User: What surface does this nanobody cover on its target, a DUF1330 domain-containing protein from Hyphomonadaceae?

Target: MPAFIVATVEIQDLDKFKAYATTIAGLAEQYGGESVVKGAAIDVLEGSAPAGERIVVTRFPDEASARAYIADPVYADGKARRAGAATVCMRLVVT

Starting binder: EVQLVESGGGVVQPGGSLRLSCAASGFTFSKYIMYWYRQAAGIERELIAAIRINGGTYYVDSVKGRFTISRDNSENTMYLQMNSLRAEDTGLYYCARLDLRIRGKRLLEKTVSWGQGTLVTVSS

Folding the sequences together gives this model.
């Protein structure tokens, strides 16, 4: 039963955000993650969103895999590197 | 029982090289991401490198370009080749395996299996 990590990202410091992205590159795949949306820009059809907001969607085979990815020490280091570089909201959706 | 045994530490001059080994037993080594941490005196252990199941690697900035992590699944062994060593690389080096226990939507426990460490001293 797939689970999805859905993240909205508003980047303030692109160089630091790229450092984060490099740090975690390939990590989701170790937990069976597959990229569904790779940081696509948003076209708002109804309501509002921050200017320049992007969406990342990653599908995992199950909830445990998604949670293991977030708990990995390399992910934790990447998250520390993006501090102050982006506003991130991450949601876990279990289907 | 999970066992991790580090070796290869020693005393080396600045600019020198060392190769650390981590011998693993008690689990299916090839199915785990493996990590190197180091601990300088008076400081918490810090992650320095990781190697993924497929061989993909991660390094913190302070060692990138100088250290190379590798694994040999047939030998149940992970390695850390350390080049261009500096005084700030002095410390106790640990290999690690991450264990997670999850029930439903809750993380019940996150534990790390550690070796006893191998000491690296970089001094003139």
């Amino acid at each position: 039963m797939p689970a999805f990590i859905v993240a909205t990202v508003e980047i303030q410091d692109l160089d630091k955000f790229k450092a984060y992205a490099t740090t975690i590159a390939g990590l989701a795949e170790q937990y069976g993650g597959e990229s569904v949306v790779k940081g696509a820009a948003i076209d708002v059809l109804e309501g509002s969103a921050p200017a320049g907001e992007r969406i990342v969607v990653t599908r995992f085979p199950d909830e445990a895999s998604a949670r293991a990815y977030i708990a990995d020490p390399v992910y934790a280091d990447g998250k520390a590197r993006r501090a102050g570089a982006a506003t991130v909201c991450m949601r876990l959706v279990v289907t | 029982e999970v066992q991790l045994v580090e070796s290869g530490g020693g005393v080396v001059q600045p600019g020198g090289s060392l190769r650390l080994s981590c011998a693993a037993s008690g689990f299916t080594f090839s199915k785990y991401i493996m990590y190197w941490y180091r601990q300088a005196a008076g400081i918490e252990r810090e992650l320095i490198a990781a190697i993924r199941i497929n061989g993909g690697t991660y390094y913190v900035d302070s060692v990138k370009g100088r250290f190379t992590i590798s694994r040999d699944n047939s030998e149940n062994t992970m390695y850390l080749q350390m080049n261009s060593l500096r005084a700030e690389d002095t410390g106790l080096y640990y290999c690690a395996r991450l264990d997670l226990r999850i029930r439903g939507k809750r993380l019940l426990e996150k534990t790390v299996s550690w070796g006893q460490g191998t000491l690296v001293t970089v001094s003139s």

Model: It covers a mostly helical surface, with a few loop residues, where nonpolar patches lie among polar and charged side chains. Every structure and binding effect here is computed, not measured.

User: Taking the start as the baseline, describe how the N54->T, K105->E variant binds.

Model: It is predicted to bind more weakly. In the baseline, the backbone of CDR2 residue N54 hydrogen-bonds to target Q30, and that of CDR3 residue K105 to target E63 and R67. The variant has no reliable pose. Glutamate near E63 may be repelled, but neither mutation is tested alone.

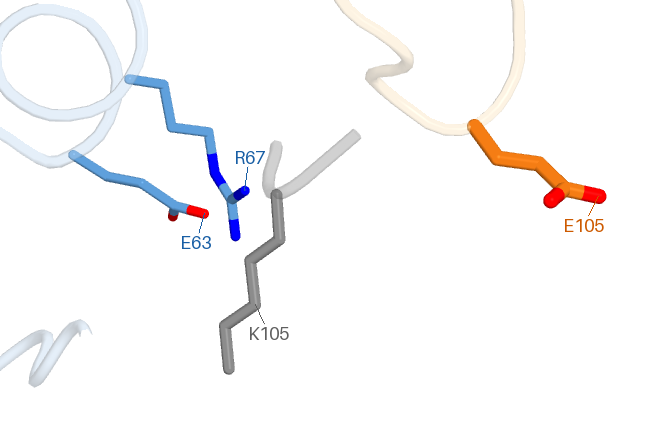
K105->E overlaid on the baseline pose, with the old side chain gray, the new one orange, and target E63 and R67 blue. Here and below, any dashes link polar atoms that lie close in one sampled model; the text counts only contacts that most of the models share.

User: Do R52->F and V112->L leave affinity intact?

Model: Predicted affinity actually rises greatly, making this the baseline. In CDR2, R52 hydrogen-bonds to the backbone of target A25 and lies against L27 and Q30. Phenylalanine gives up that bond and covers G26 as well, suggesting that this patch suits a nonpolar ring. In CDR3, L112 just grazes target P73 and may also contribute.

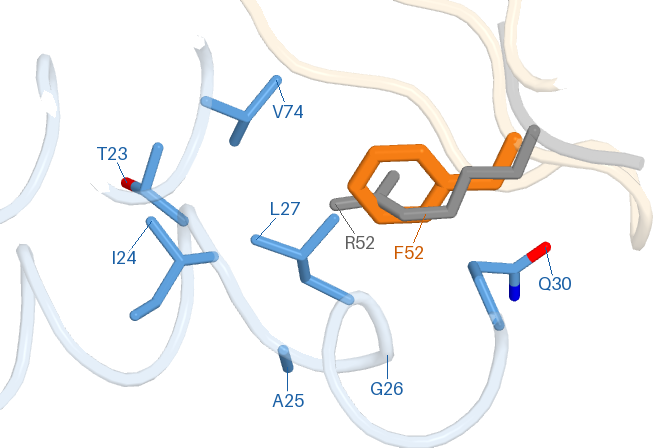
R52->F beside target A25, G26, L27 and Q30.

User: Evaluate Y35->P with Y59->F: better binder, worse or equivalent?

Model: A far worse binder, by prediction. In CDR1, Y35 hydrogen-bonds to target D72 and rests against P73 and V74, while the binder's Y59 backbone bonds to target R81. The variant cannot be placed confidently. Proline lacks tyrosine's ring and hydroxyl, making it the likelier cause.

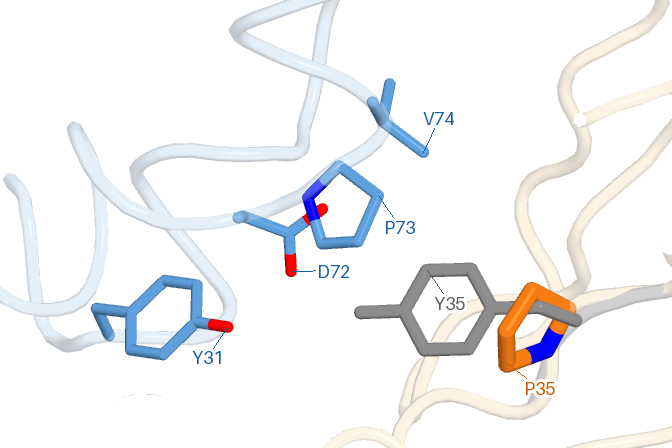
Y35->P overlaid on the baseline pose, near target D72, P73 and V74.

User: Do I53->Y and K110->F weaken binding?

Model: Yes, predicted binding falls sharply. Binder position 53 trades its backbone bond to target Q30 for packing there and a bond to E29. F110 reaches target A68 as well as A71. Elsewhere, binder K64 comes close to the like-charged target R81, and binder L98 and K105 lose contacts, which may outweigh the gains.

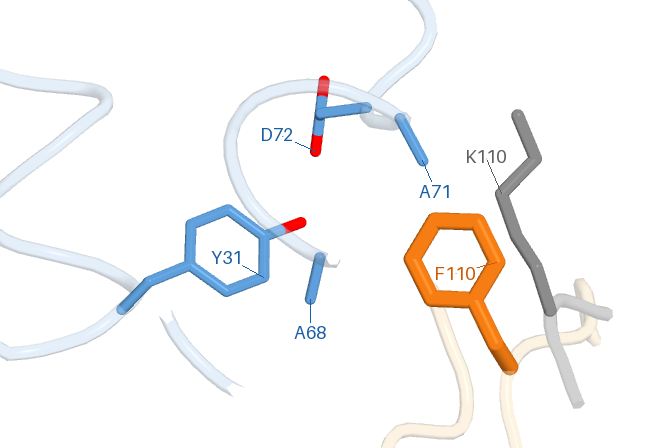
K110->F near target A68 and A71, with the old binder overlaid on the new pose.

User: True or false: I53->H with K110->W would outperform the baseline.

Model: False, it is expected to underperform. H53 keeps the backbone bond to target Q30 and adds contact there, while W110 meets target A71 as lysine does. Binder K105 loses its backbone bond to target R67, but the contacts give no clear explanation.

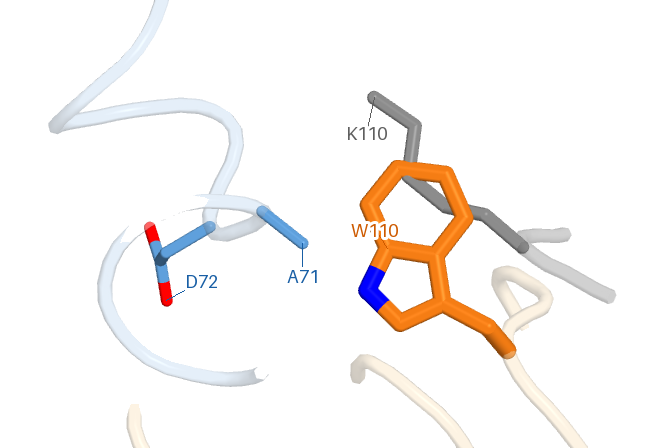
K110->W beside target A71 and D72.

User: What does F52->H do to binding?

Model: It greatly weakens predicted binding. Phenylalanine covers target G26, L27 and Q30, whereas histidine retains only Q30. A smaller, more polar ring apparently matches this patch poorly.

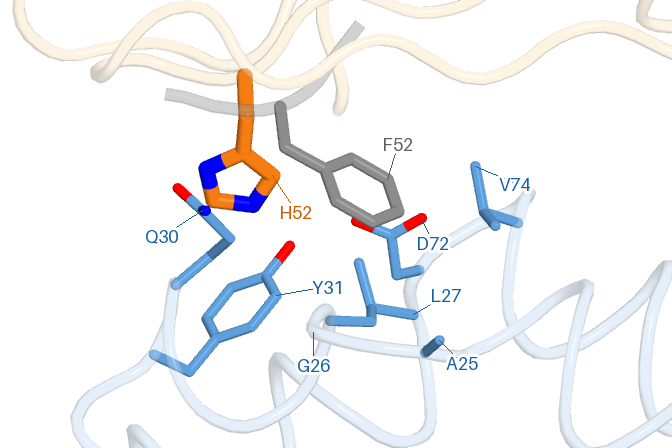
F52->H beside target G26, L27 and Q30.

User: How does the I102->L, L112->P variant compare with the baseline?

Model: It binds more weakly in the model. Either side chain at CDR3 position 102 contacts target A64, while proline loses L112's faint touch on target P73. Proline might also distort the loop, but the two effects cannot be separated.

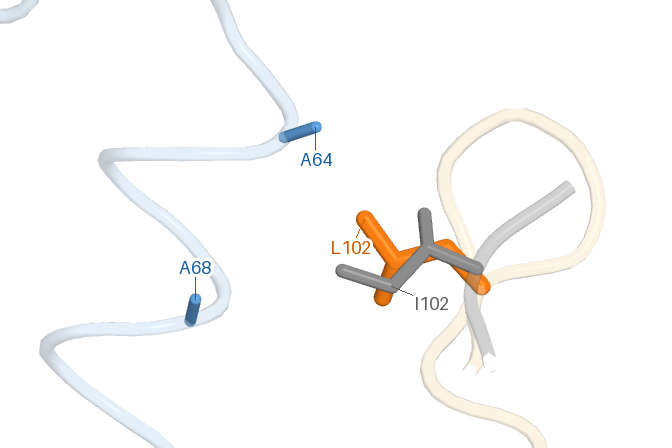
I102->L beside target A64 and A68.

User: Is affinity intact after Y35->V and F52->Y?

Model: No, computed affinity drops steeply, and no dependable pose emerges. Valine cannot reproduce Y35's hydrogen bond to target D72, and tyrosine adds a hydroxyl to the ring that covers target G26, L27 and Q30. Either mutation could be responsible.

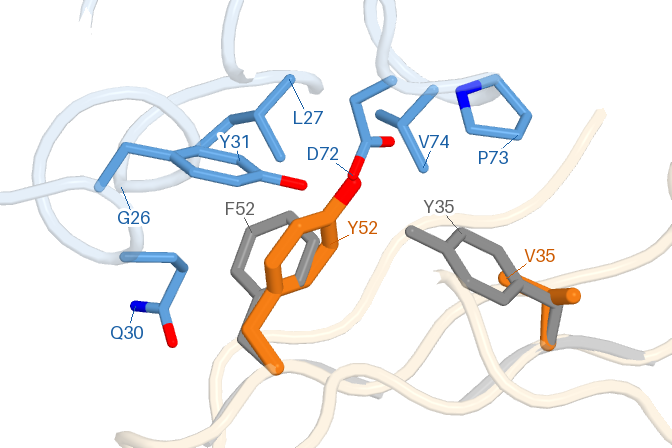
F52->Y and Y35->V overlaid on the baseline pose, near target L27, Q30, D72 and P73.

User: Is I33->Y with Y59->D better, worse or equivalent?

Model: Far worse, as modelled. In CDR1, I33 fits against target Q30 and Y31, where tyrosine may be too bulky. Aspartate replaces a ring with a charge at a position whose backbone bonds to target R81. Without a trustworthy pose, the cause stays open.

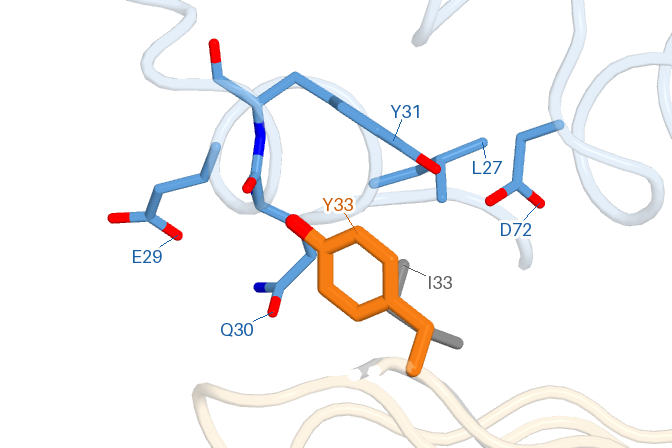
I33->Y overlaid on the baseline pose, near target Q30 and Y31.

User: Do Y35->K and N54->S weaken binding?

Model: Yes, the predicted loss is large, and the pose is uncertain. Binder N54 only brushes target E29 and Q30, so suspicion falls on losing Y35. Lysine could in principle pair with target D72, but offers no flat ring for P73 and V74.

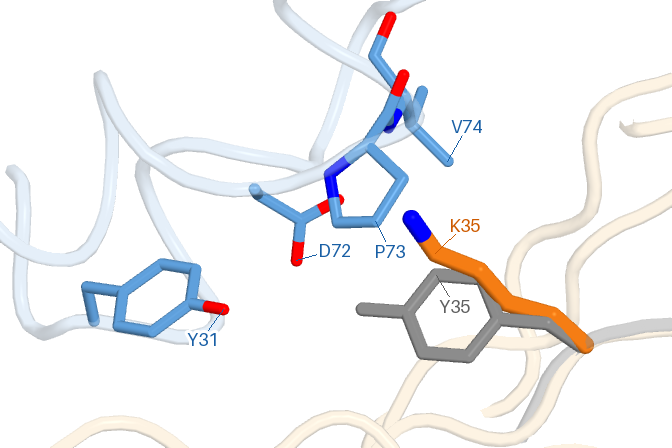
Y35->K overlaid on the baseline pose, near target D72, P73 and V74.

User: True or false: K110->A would outperform the baseline.

Model: True, it is predicted to, and it becomes the baseline. Lysine lies against target A71, which alanine scarcely reaches. Binder L112 now settles on target P73, and binder K105 exchanges its E63 packing and R67 bond for a backbone-to-backbone bond with target A64. A small residue may let CDR3 seat better, consistent with the losses in both variants carrying an aromatic residue here.

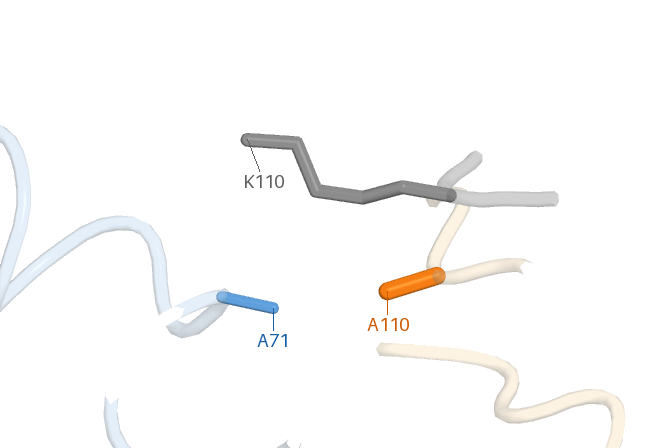
K110->A beside target A71.

User: What do F52->E and Y58->N do to binding?

Model: They severely weaken modelled binding, leaving no convincing pose. Glutamate puts a charge where phenylalanine covers target G26, L27 and Q30. Asparagine replaces a CDR2 tyrosine that contacts target T23 and V74 and hydrogen-bonds to D77 and R81. Both losses could matter.

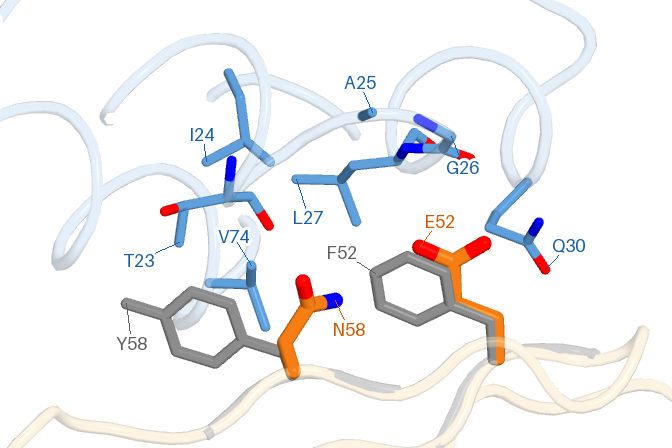
Y58->N and F52->E overlaid on the baseline pose, near target T23, L27, Q30 and V74.

User: Describe how the L98->Y, L100->V variant binds relative to the baseline.

Model: It is expected to bind less tightly. In CDR3, L98 contacts target P73; tyrosine adds packing with Y31, A71 and D72 and bonds to the backbones of A68, A71 and D72. V100 keeps leucine's contact with target A68. However, binder Y35 loses its packing on D72, and binder K105 its bond to A64, so the new contacts may displace more useful ones.

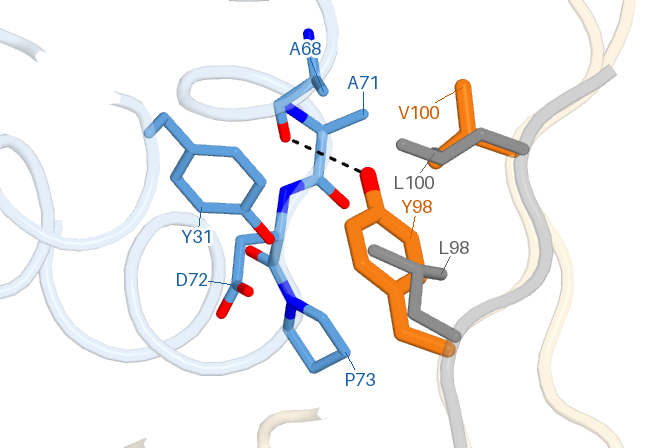
L98->Y and L100->V beside target Y31, A68, A71, D72 and P73.

User: Does F52->T leave affinity intact?

Model: No, predicted affinity drops. Threonine loses target G26 and L27 and only skims Q30. It seems too short to span the patch that phenylalanine covers.

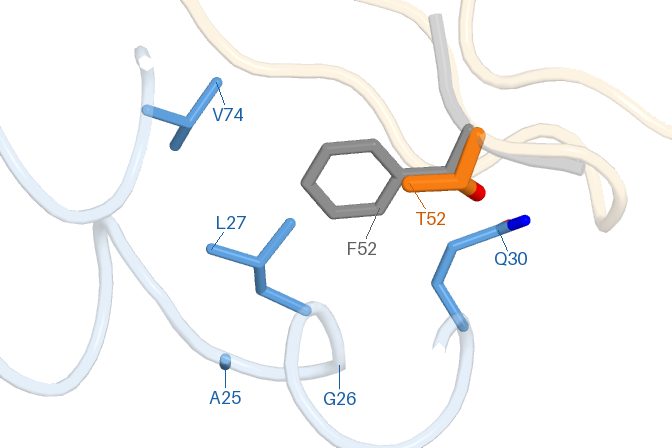
F52->T beside target G26, L27 and Q30.

User: Evaluate N54->D with Y58->Q: better, worse or equivalent?

Model: A better binder by prediction, and the new baseline. Where N54 hardly meets target Q30, D54 hydrogen-bonds to it through backbone and side chain. Q58 keeps tyrosine's packing on target T23 and V74, gives up D77 and R81, and bonds to the T22 backbone. The new bonds plausibly help, though neither mutation can take sole credit.

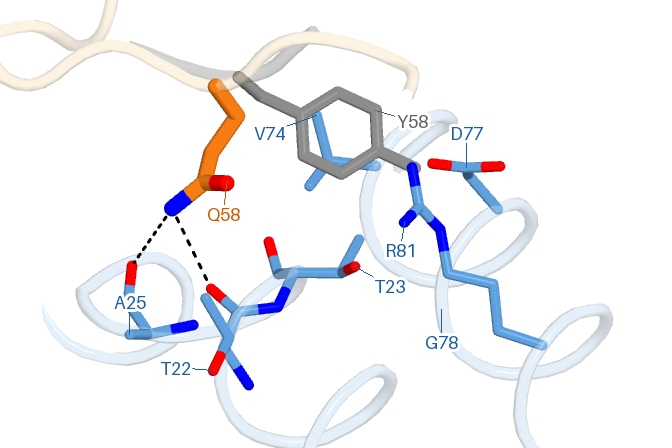
Y58->Q beside target T22, T23, V74, D77 and R81.

User: Does Y35->D weaken binding?

Model: Yes, computed binding is far weaker, with no reliable pose. Aspartate removes the ring lying against target D72 and P73 and probably repels D72. This single mutation supports the suspicion that losing Y35 also hurts the paired variants.

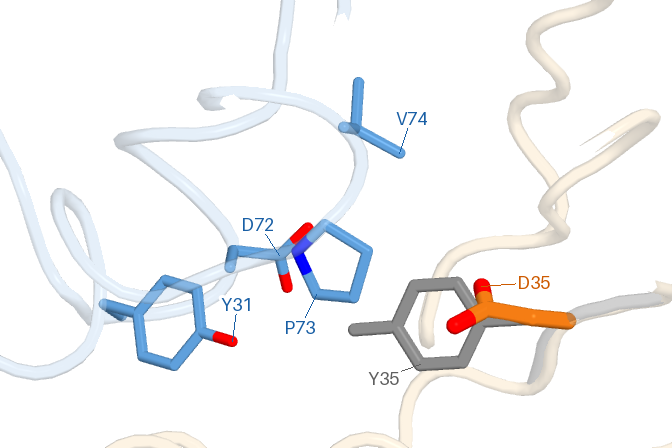
Y35->D overlaid on the baseline pose, near target D72 and P73.

User: True or false: L100->W would outperform the baseline.

Model: False, it is predicted to underperform. Leucine sits against target A68, and tryptophan reaches A64 too. The contacts do not explain the loss, though the larger ring may be awkward to accommodate.

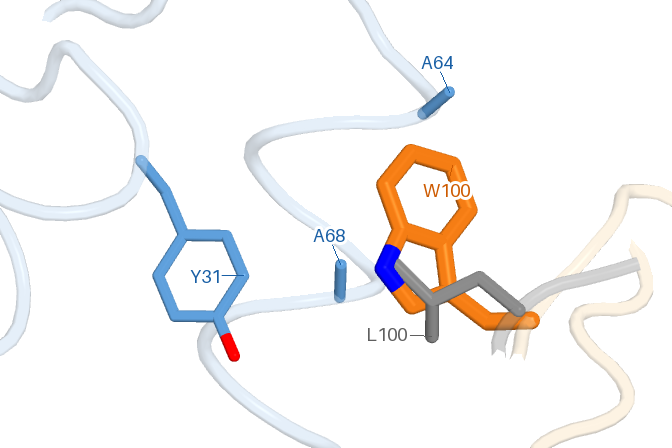
L100->W beside target Y31, A64 and A68.

User: Which design ranks best overall?

Model: The one carrying R52->F, N54->D, Y58->Q, K110->A and V112->L. It is predicted to bind far better than the start, with moderate confidence in its modelled interface.

Final binder: EVQLVESGGGVVQPGGSLRLSCAASGFTFSKYIMYWYRQAAGIERELIAAIFIDGGTQYVDSVKGRFTISRDNSENTMYLQMNSLRAEDTGLYYCARLDLRIRGKRLLEATLSWGQGTLVTVSS

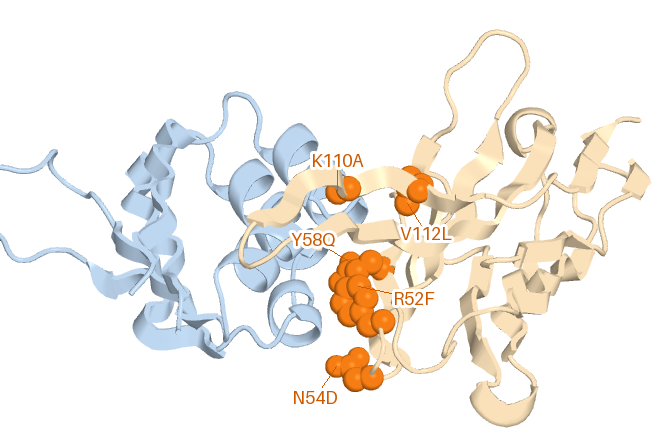
The final complex, with the target pale blue, the binder pale orange, and side chains that differ from the start as orange spheres.

User: What does this target want from a binder?

Model: The predictions favor two aromatic anchors on the binder: Y35, which hydrogen-bonds to target D72 and rests on P73, and a nonpolar F52 across target G26, L27 and Q30. They also favor a small residue at binder position 110 and, tested only as a pair, the polar D54 and Q58, which bond to target Q30 and the T22 backbone.

Aliphatic side chains complete the modelled interface. Binder I33 meets target Q30 and Y31, while CDR3 residues L100, I102, L107 and L112 meet target A68, A64, R67 and P73, respectively. In the framework, L47 covers target P73 and V74, and D61 forms a salt bridge with target R81, though no variant tests either.

The predictions argue against replacing Y35, putting short or polar residues at 52, or using tryptophan at 100. Less directly, they disfavor bulky rings at 33, 53, 98 and 110. Extra contacts alone do not ensure better predicted binding, especially when neighboring residues lose theirs.